Engineer: The target is the tRNA threonylcarbamoyladenosine biosynthesis protein TsaE from Flavobacteriales: MNSEPLEITYKLSELDTVSRQIINFCAHKVVLINGKMGAGKTTLIKSLVKTLGSTDNVSSPTFSLVNEYQAGTEKIFHFDFYRIKHIEEALDMGFEEYLDQNAQVYIEWPDVVLPLIPKSYSQVNIENTNSEIRKCTVINS

The starting nanobody, numbered sequentially along its chain, is: QLQLVESGGGLVQAGGSMRLSCAASRNLDGYRLGWHRQAPGKQRELVAKIFYGVPDYADSVKGRFTISRDNTKNTVYLQMNSLKVEDTAVYYCAAFDMSPGELYWGQGTQVTVSS

Analyst: The structures and binding effects here, however plausible, are computed rather than measured.

Engineer: Binder V54, in CDR2, rests against target helix residues I23, T51 and L52. What is the impact of V54W on binding strength?

Analyst: Predicted binding strength falls sharply, and the mutant has no reliable pose. Tryptophan is probably too bulky for the space valine occupies.

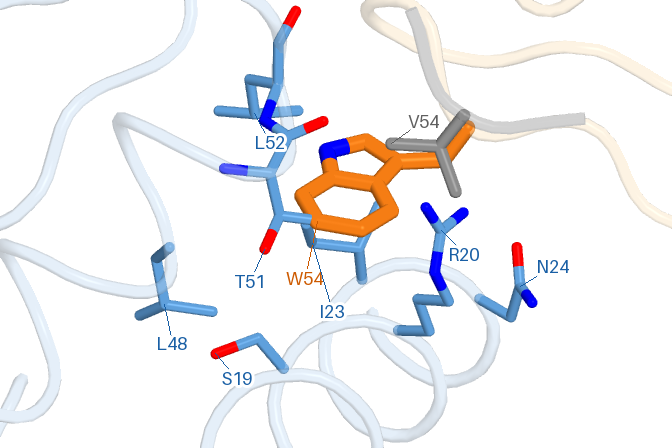
V54W is overlaid on the earlier pose near target I23, T51 and L52, with the old side chain gray, the new one orange and target residues blue. Each close-up shows one of several predicted models, with close polar atoms joined by dashes; the text goes by what most predictions agree on, which may be fewer bonds.

Engineer: Binder Y52, also in CDR2, contacts target L52, A71, E74, I76 and Q104, and hydrogen-bonds to the backbone of K75 and Q104. How does Y52M change affinity?

Analyst: It lowers predicted affinity. Methionine still meets target L52, E74 and I76, but both hydrogen bonds go, which likely explains part of the drop. Binder F51 also leaves target K29, and binder G53 loses its backbone bond to target L52.

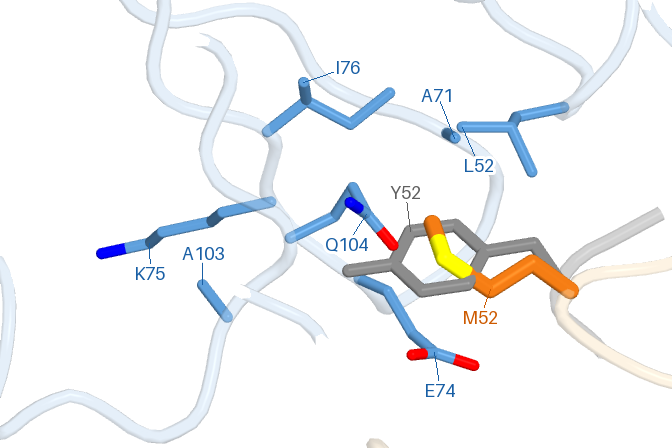
Y52M is shown with target L52, E74, K75, I76 and Q104.

Engineer: Does Y52S, replacing that same tyrosine, reduce how well the binder holds on?

Analyst: Yes, the modelled hold is greatly reduced, with no dependable pose. Serine keeps a hydroxyl but is presumably too short to reach the target backbone or fill the ring's space.

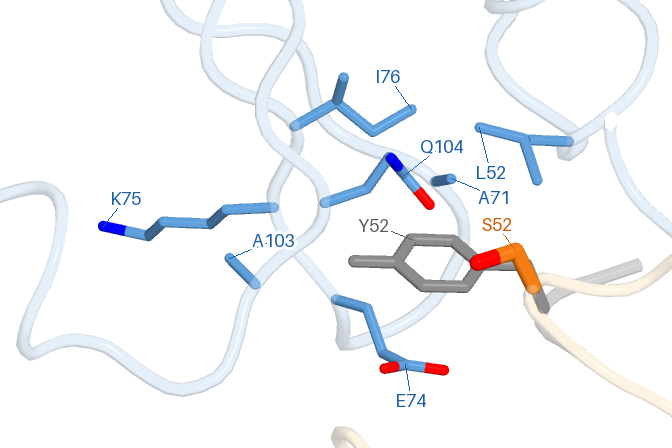
Y52S is overlaid on the earlier pose near target L52, K75, I76 and Q104.

Engineer: Back at the binder valine touching target I23, T51 and L52, identify the impact of V54I.

Analyst: Computed binding strength decreases. Isoleucine touches the same residues, but the pose shifts. Binder D29 loses its hydrogen bond to target T73, and binder G30 and F51 lose their contacts with target K29. Even one extra carbon seems to crowd this spot.

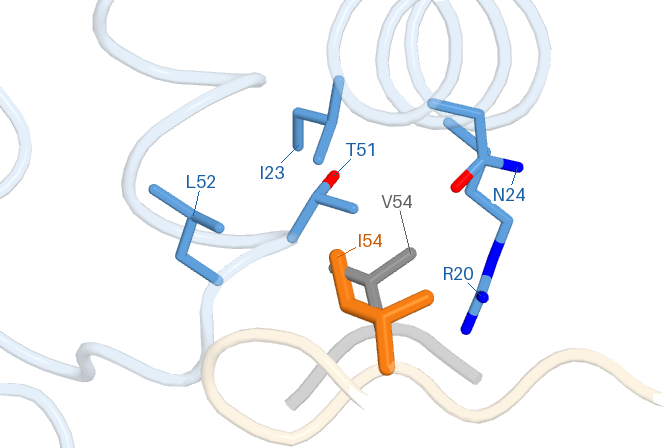
V54I is shown with target R20, I23, T51 and L52.

Engineer: Binder F96, in CDR3, has no steady contact with the target. How does F96Y change affinity?

Analyst: It raises predicted affinity, making this the best design so far. The tyrosine only grazes target A27, so the benefit may be indirect. Binder F51 now meets target Q104, binder S99 meets target K29, and the backbone of binder P55 hydrogen-bonds to target R20, while binder G30 and F51 let go of K29.

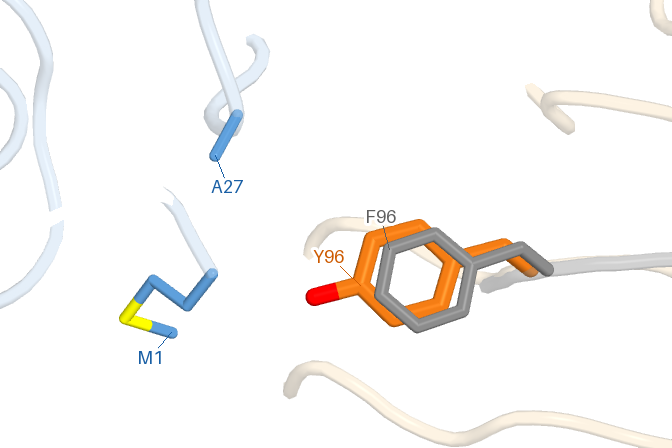
F96Y is shown with target M1 and A27.

Engineer: With F96Y carried forward, binder Y52 still bonds to the backbone of target K75 and Q104, and binder G53 to that of target L52. Does Y52A+G53P reduce the hold?

Analyst: Yes, the predicted hold is far weaker, and no convincing pose emerges. Alanine removes the ring and hydroxyl, while proline restricts the loop and lacks a backbone NH. Either could be responsible, and this mutant cannot separate them.

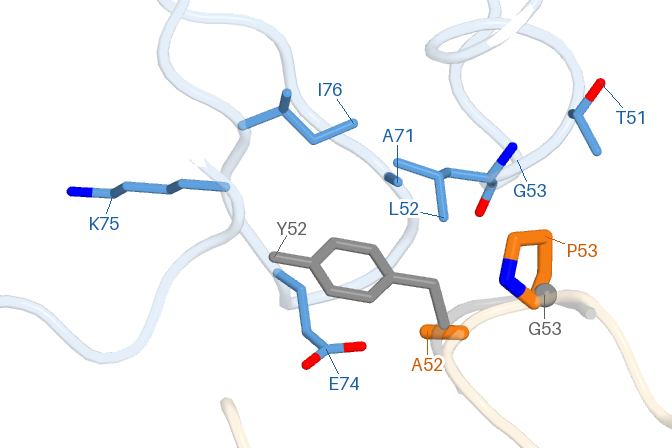
Y52A+G53P is overlaid on the earlier pose near target L52, E74, K75 and I76.

Engineer: Binder R32, in CDR1, hydrogen-bonds to the backbone of target I23 and C26. What does R32V do to binding strength?

Analyst: Modelled binding strength drops steeply, and the binder cannot be placed with confidence. Valine's short hydrocarbon side chain cannot donate hydrogen bonds, which is probably what the carbonyls at this helix end need.

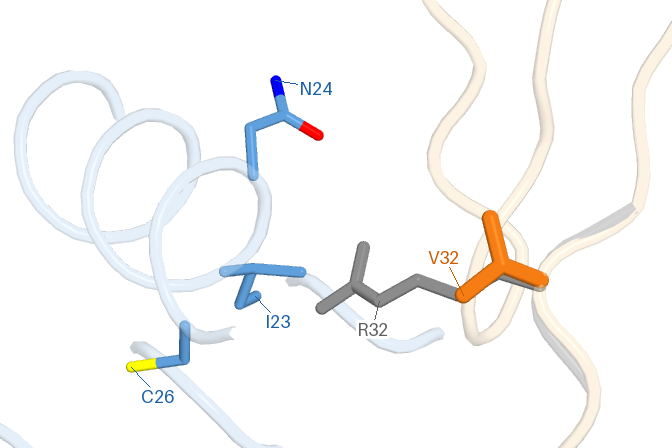
R32V is overlaid on the earlier pose near target I23, N24 and C26.

Engineer: Binder Y52 lies against target L52, E74, I76 and Q104, and binder V54 against target R20, I23, T51 and L52. How does Y52L+V54W change affinity?

Analyst: Expected affinity is much lower, with no trustworthy pose. V54W did similar damage alone in the starting design and may be enough here. Leucine cannot make tyrosine's hydrogen bonds, but its share is unknown.

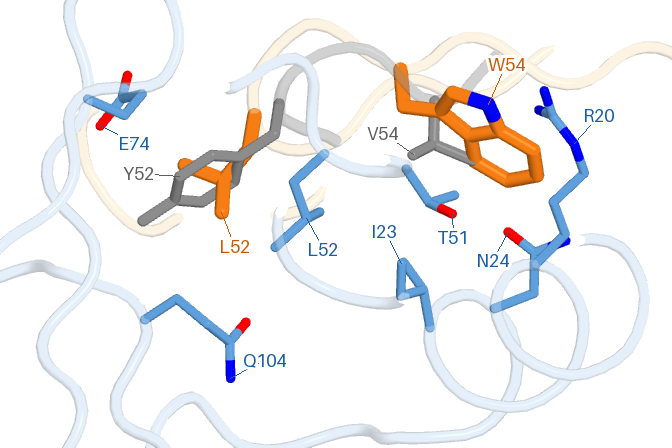
Y52L+V54W is shown with target I23, T51, L52, E74 and Q104.

Engineer: Does R32H, at the binder arginine that reaches the backbone of target I23 and C26, loosen the hold?

Analyst: Yes, the computed hold is much looser, again without a reliable pose. Histidine can donate a hydrogen bond, but it is shorter and mostly neutral. Together with valine, it suggests that arginine's reach, multiple donors or charge matter.

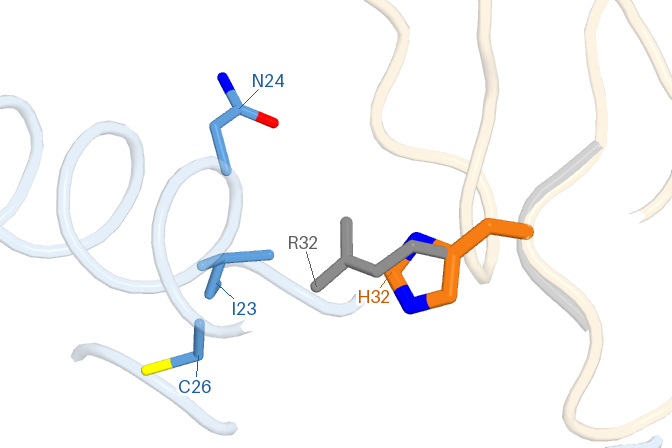
R32H is overlaid on the earlier pose near target I23, N24 and C26.

Engineer: Binder F51, in CDR2, sits against target I23, L52 and Q104. Identify the impact of F51Y.

Analyst: Predicted binding strength increases, and F51Y joins F96Y in the best design so far. The ring stays against target I23 and L52 and adds a hydrogen bond to Q104. That polar partner beside a greasy patch probably suits tyrosine, although binder P55 loses its bond to target R20.

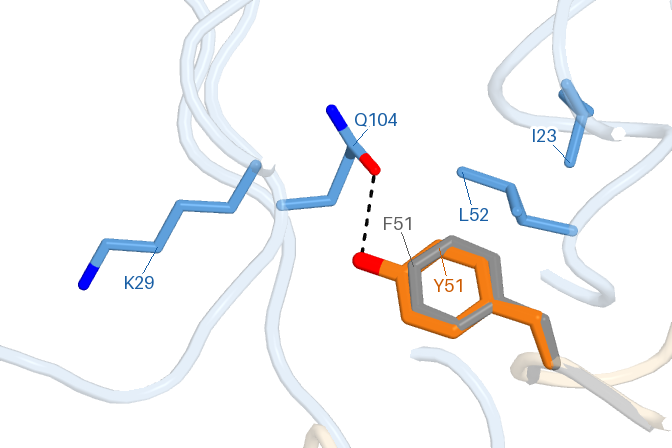
F51Y is shown with target I23, K29, L52 and Q104.

Engineer: Binder D29, in CDR1, hydrogen-bonds to target T73, lies against the similarly charged E74, and bonds through its backbone to target N102. How does D29Y change affinity?

Analyst: Predicted affinity is about the same, so aspartate stays. Tyrosine touches target T73 and E74 and keeps the backbone bond, while binder N71 gains a hydrogen bond to E74. That gain and the relief of repulsion may balance the lost bond to T73.

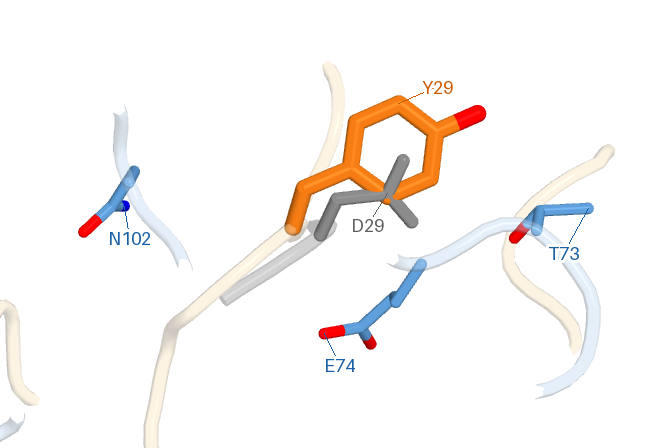
D29Y is shown with target T73, E74 and N102.

Engineer: Does D29R, reversing that aspartate's charge beside target E74, reduce the hold?

Analyst: No, the modelled hold is essentially unaffected, and the mutation is not kept. Arginine makes the same contacts as tyrosine, and binder N71 again bonds to target E74. No salt bridge appears, and charge at this binder position seems to matter little.

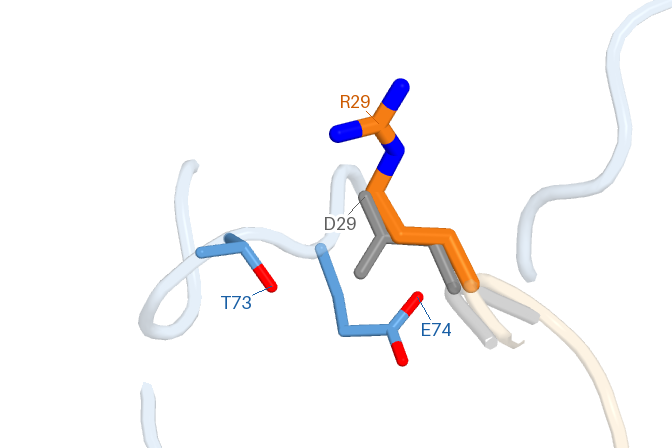
D29R is shown with target T73 and E74.

Engineer: Binder Y51 contacts target I23 and L52 and bonds to Q104, while binder S99, in CDR3, just brushes target K29. What is the impact of Y51F+S99Q?

Analyst: Computed binding strength is about unchanged, so Y51 and S99 remain. Phenylalanine keeps the packing without the hydrogen bond, and glutamine settles against target K29 and P118. Since tyrosine outranks phenylalanine in the earlier comparison, glutamine may be offsetting a loss, but no mutant tests it alone.

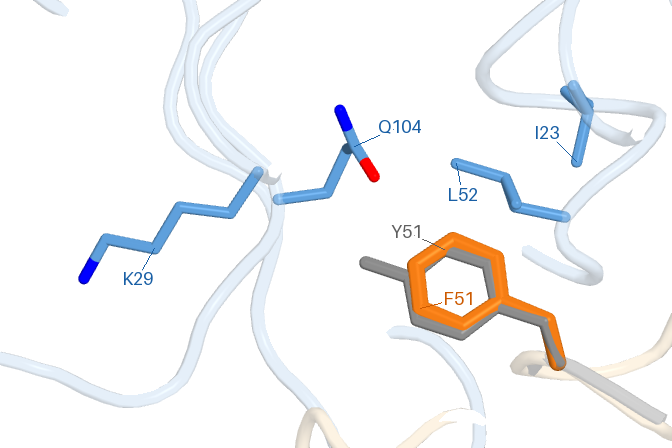
Y51F is shown with target I23, K29, L52 and Q104.

Engineer: Binder Y52 still packs among target L52, E74, I76 and Q104, with its bonds to the target backbone. How does Y52Q change affinity?

Analyst: It greatly lowers expected affinity and leaves no credible pose. Glutamine can form hydrogen bonds, but its flexible chain probably cannot replace a rigid ring that both fills the site and positions a hydroxyl.

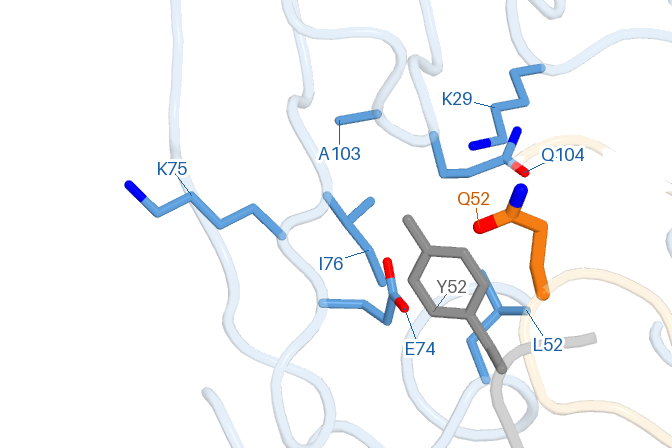
Y52Q is shown with target L52, E74, K75, I76 and Q104.

Engineer: Binder P100 and E102, in CDR3, make no lasting target contact. Does P100T+E102D reduce the hold?

Analyst: No, the predicted hold becomes firmer, and both mutations enter the best design so far. Neither new residue steadily touches the target, but their neighbours gain hydrogen bonds: binder Y96 to the backbone of target A27, binder M98 backbone to backbone with target K29, and binder S99 to K29. Binder D29 loses its bonds to target T73 and N102. The loop may settle more favorably, though neither mutation can be credited alone.

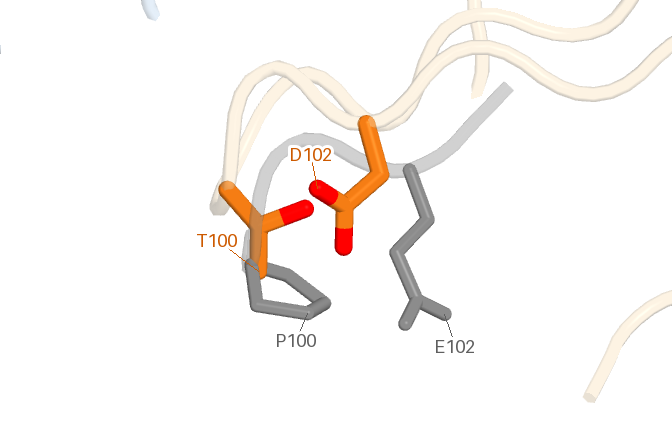
P100T+E102D is shown with no target residue close enough to be drawn.

Engineer: Binder S99 now touches and hydrogen-bonds to target K29. Identify the impact of S99H.

Analyst: Modelled binding strength is about the same, so serine stays. Histidine keeps both interactions with target K29, and its extra bulk apparently adds little.

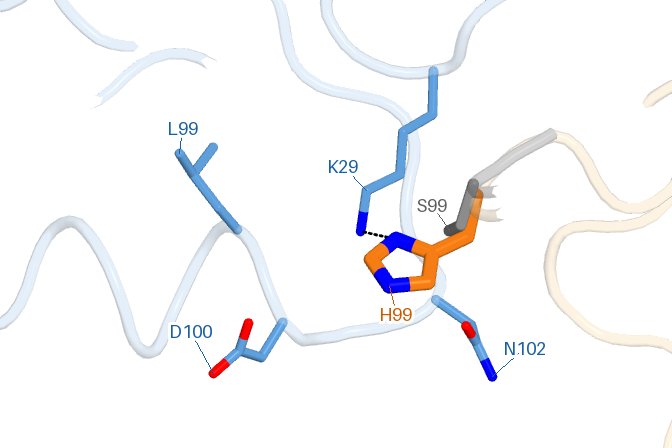
S99H is shown with target K29, L99, D100 and N102.

Engineer: Which design ranks best overall?

Analyst: The one carrying F51Y+F96Y+P100T+E102D. It is predicted to bind far better than the start, with a confidently modelled interface: QLQLVESGGGLVQAGGSMRLSCAASRNLDGYRLGWHRQAPGKQRELVAKIYYGVPDYADSVKGRFTISRDNTKNTVYLQMNSLKVEDTAVYYCAAYDMSTGDLYWGQGTQVTVSS

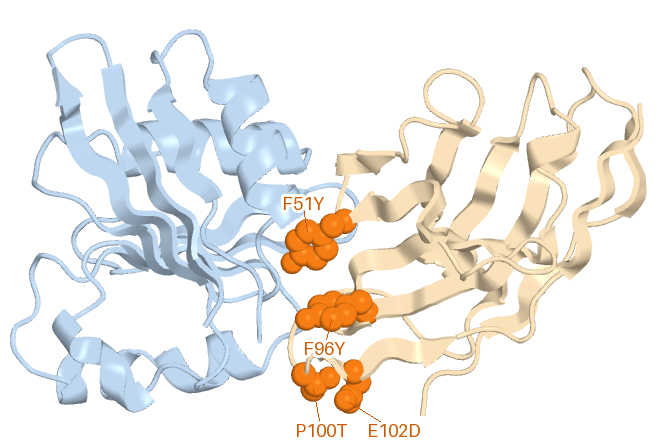
The whole final complex is shown with the target pale blue, the binder pale orange and the side chains that differ from the start as orange spheres.

Engineer: What does this target want from a binder?

Analyst: The predictions favor an interface built on binder Y52, R32 and V54. Position 52 needs tyrosine's ring against target L52 and I76, with hydrogen bonds to the backbone of K75 and Q104. Position 32 needs a long donor, arginine, reaching the backbone of target I23 and C26. Position 54 needs a compact hydrophobic side chain against target I23, T51 and L52.

Around these, they favor tyrosine at binder 51 and 96, within bonding reach of target Q104 and the A27 backbone, and a CDR3 with T100 and D102 together, in which M98 and S99 bond to target K29. Binder positions 29 and 99 tolerate the alternatives tried. They argue against enlarging binder V54, shortening R32, or trading Y52 for a side chain that offers only packing or only polarity.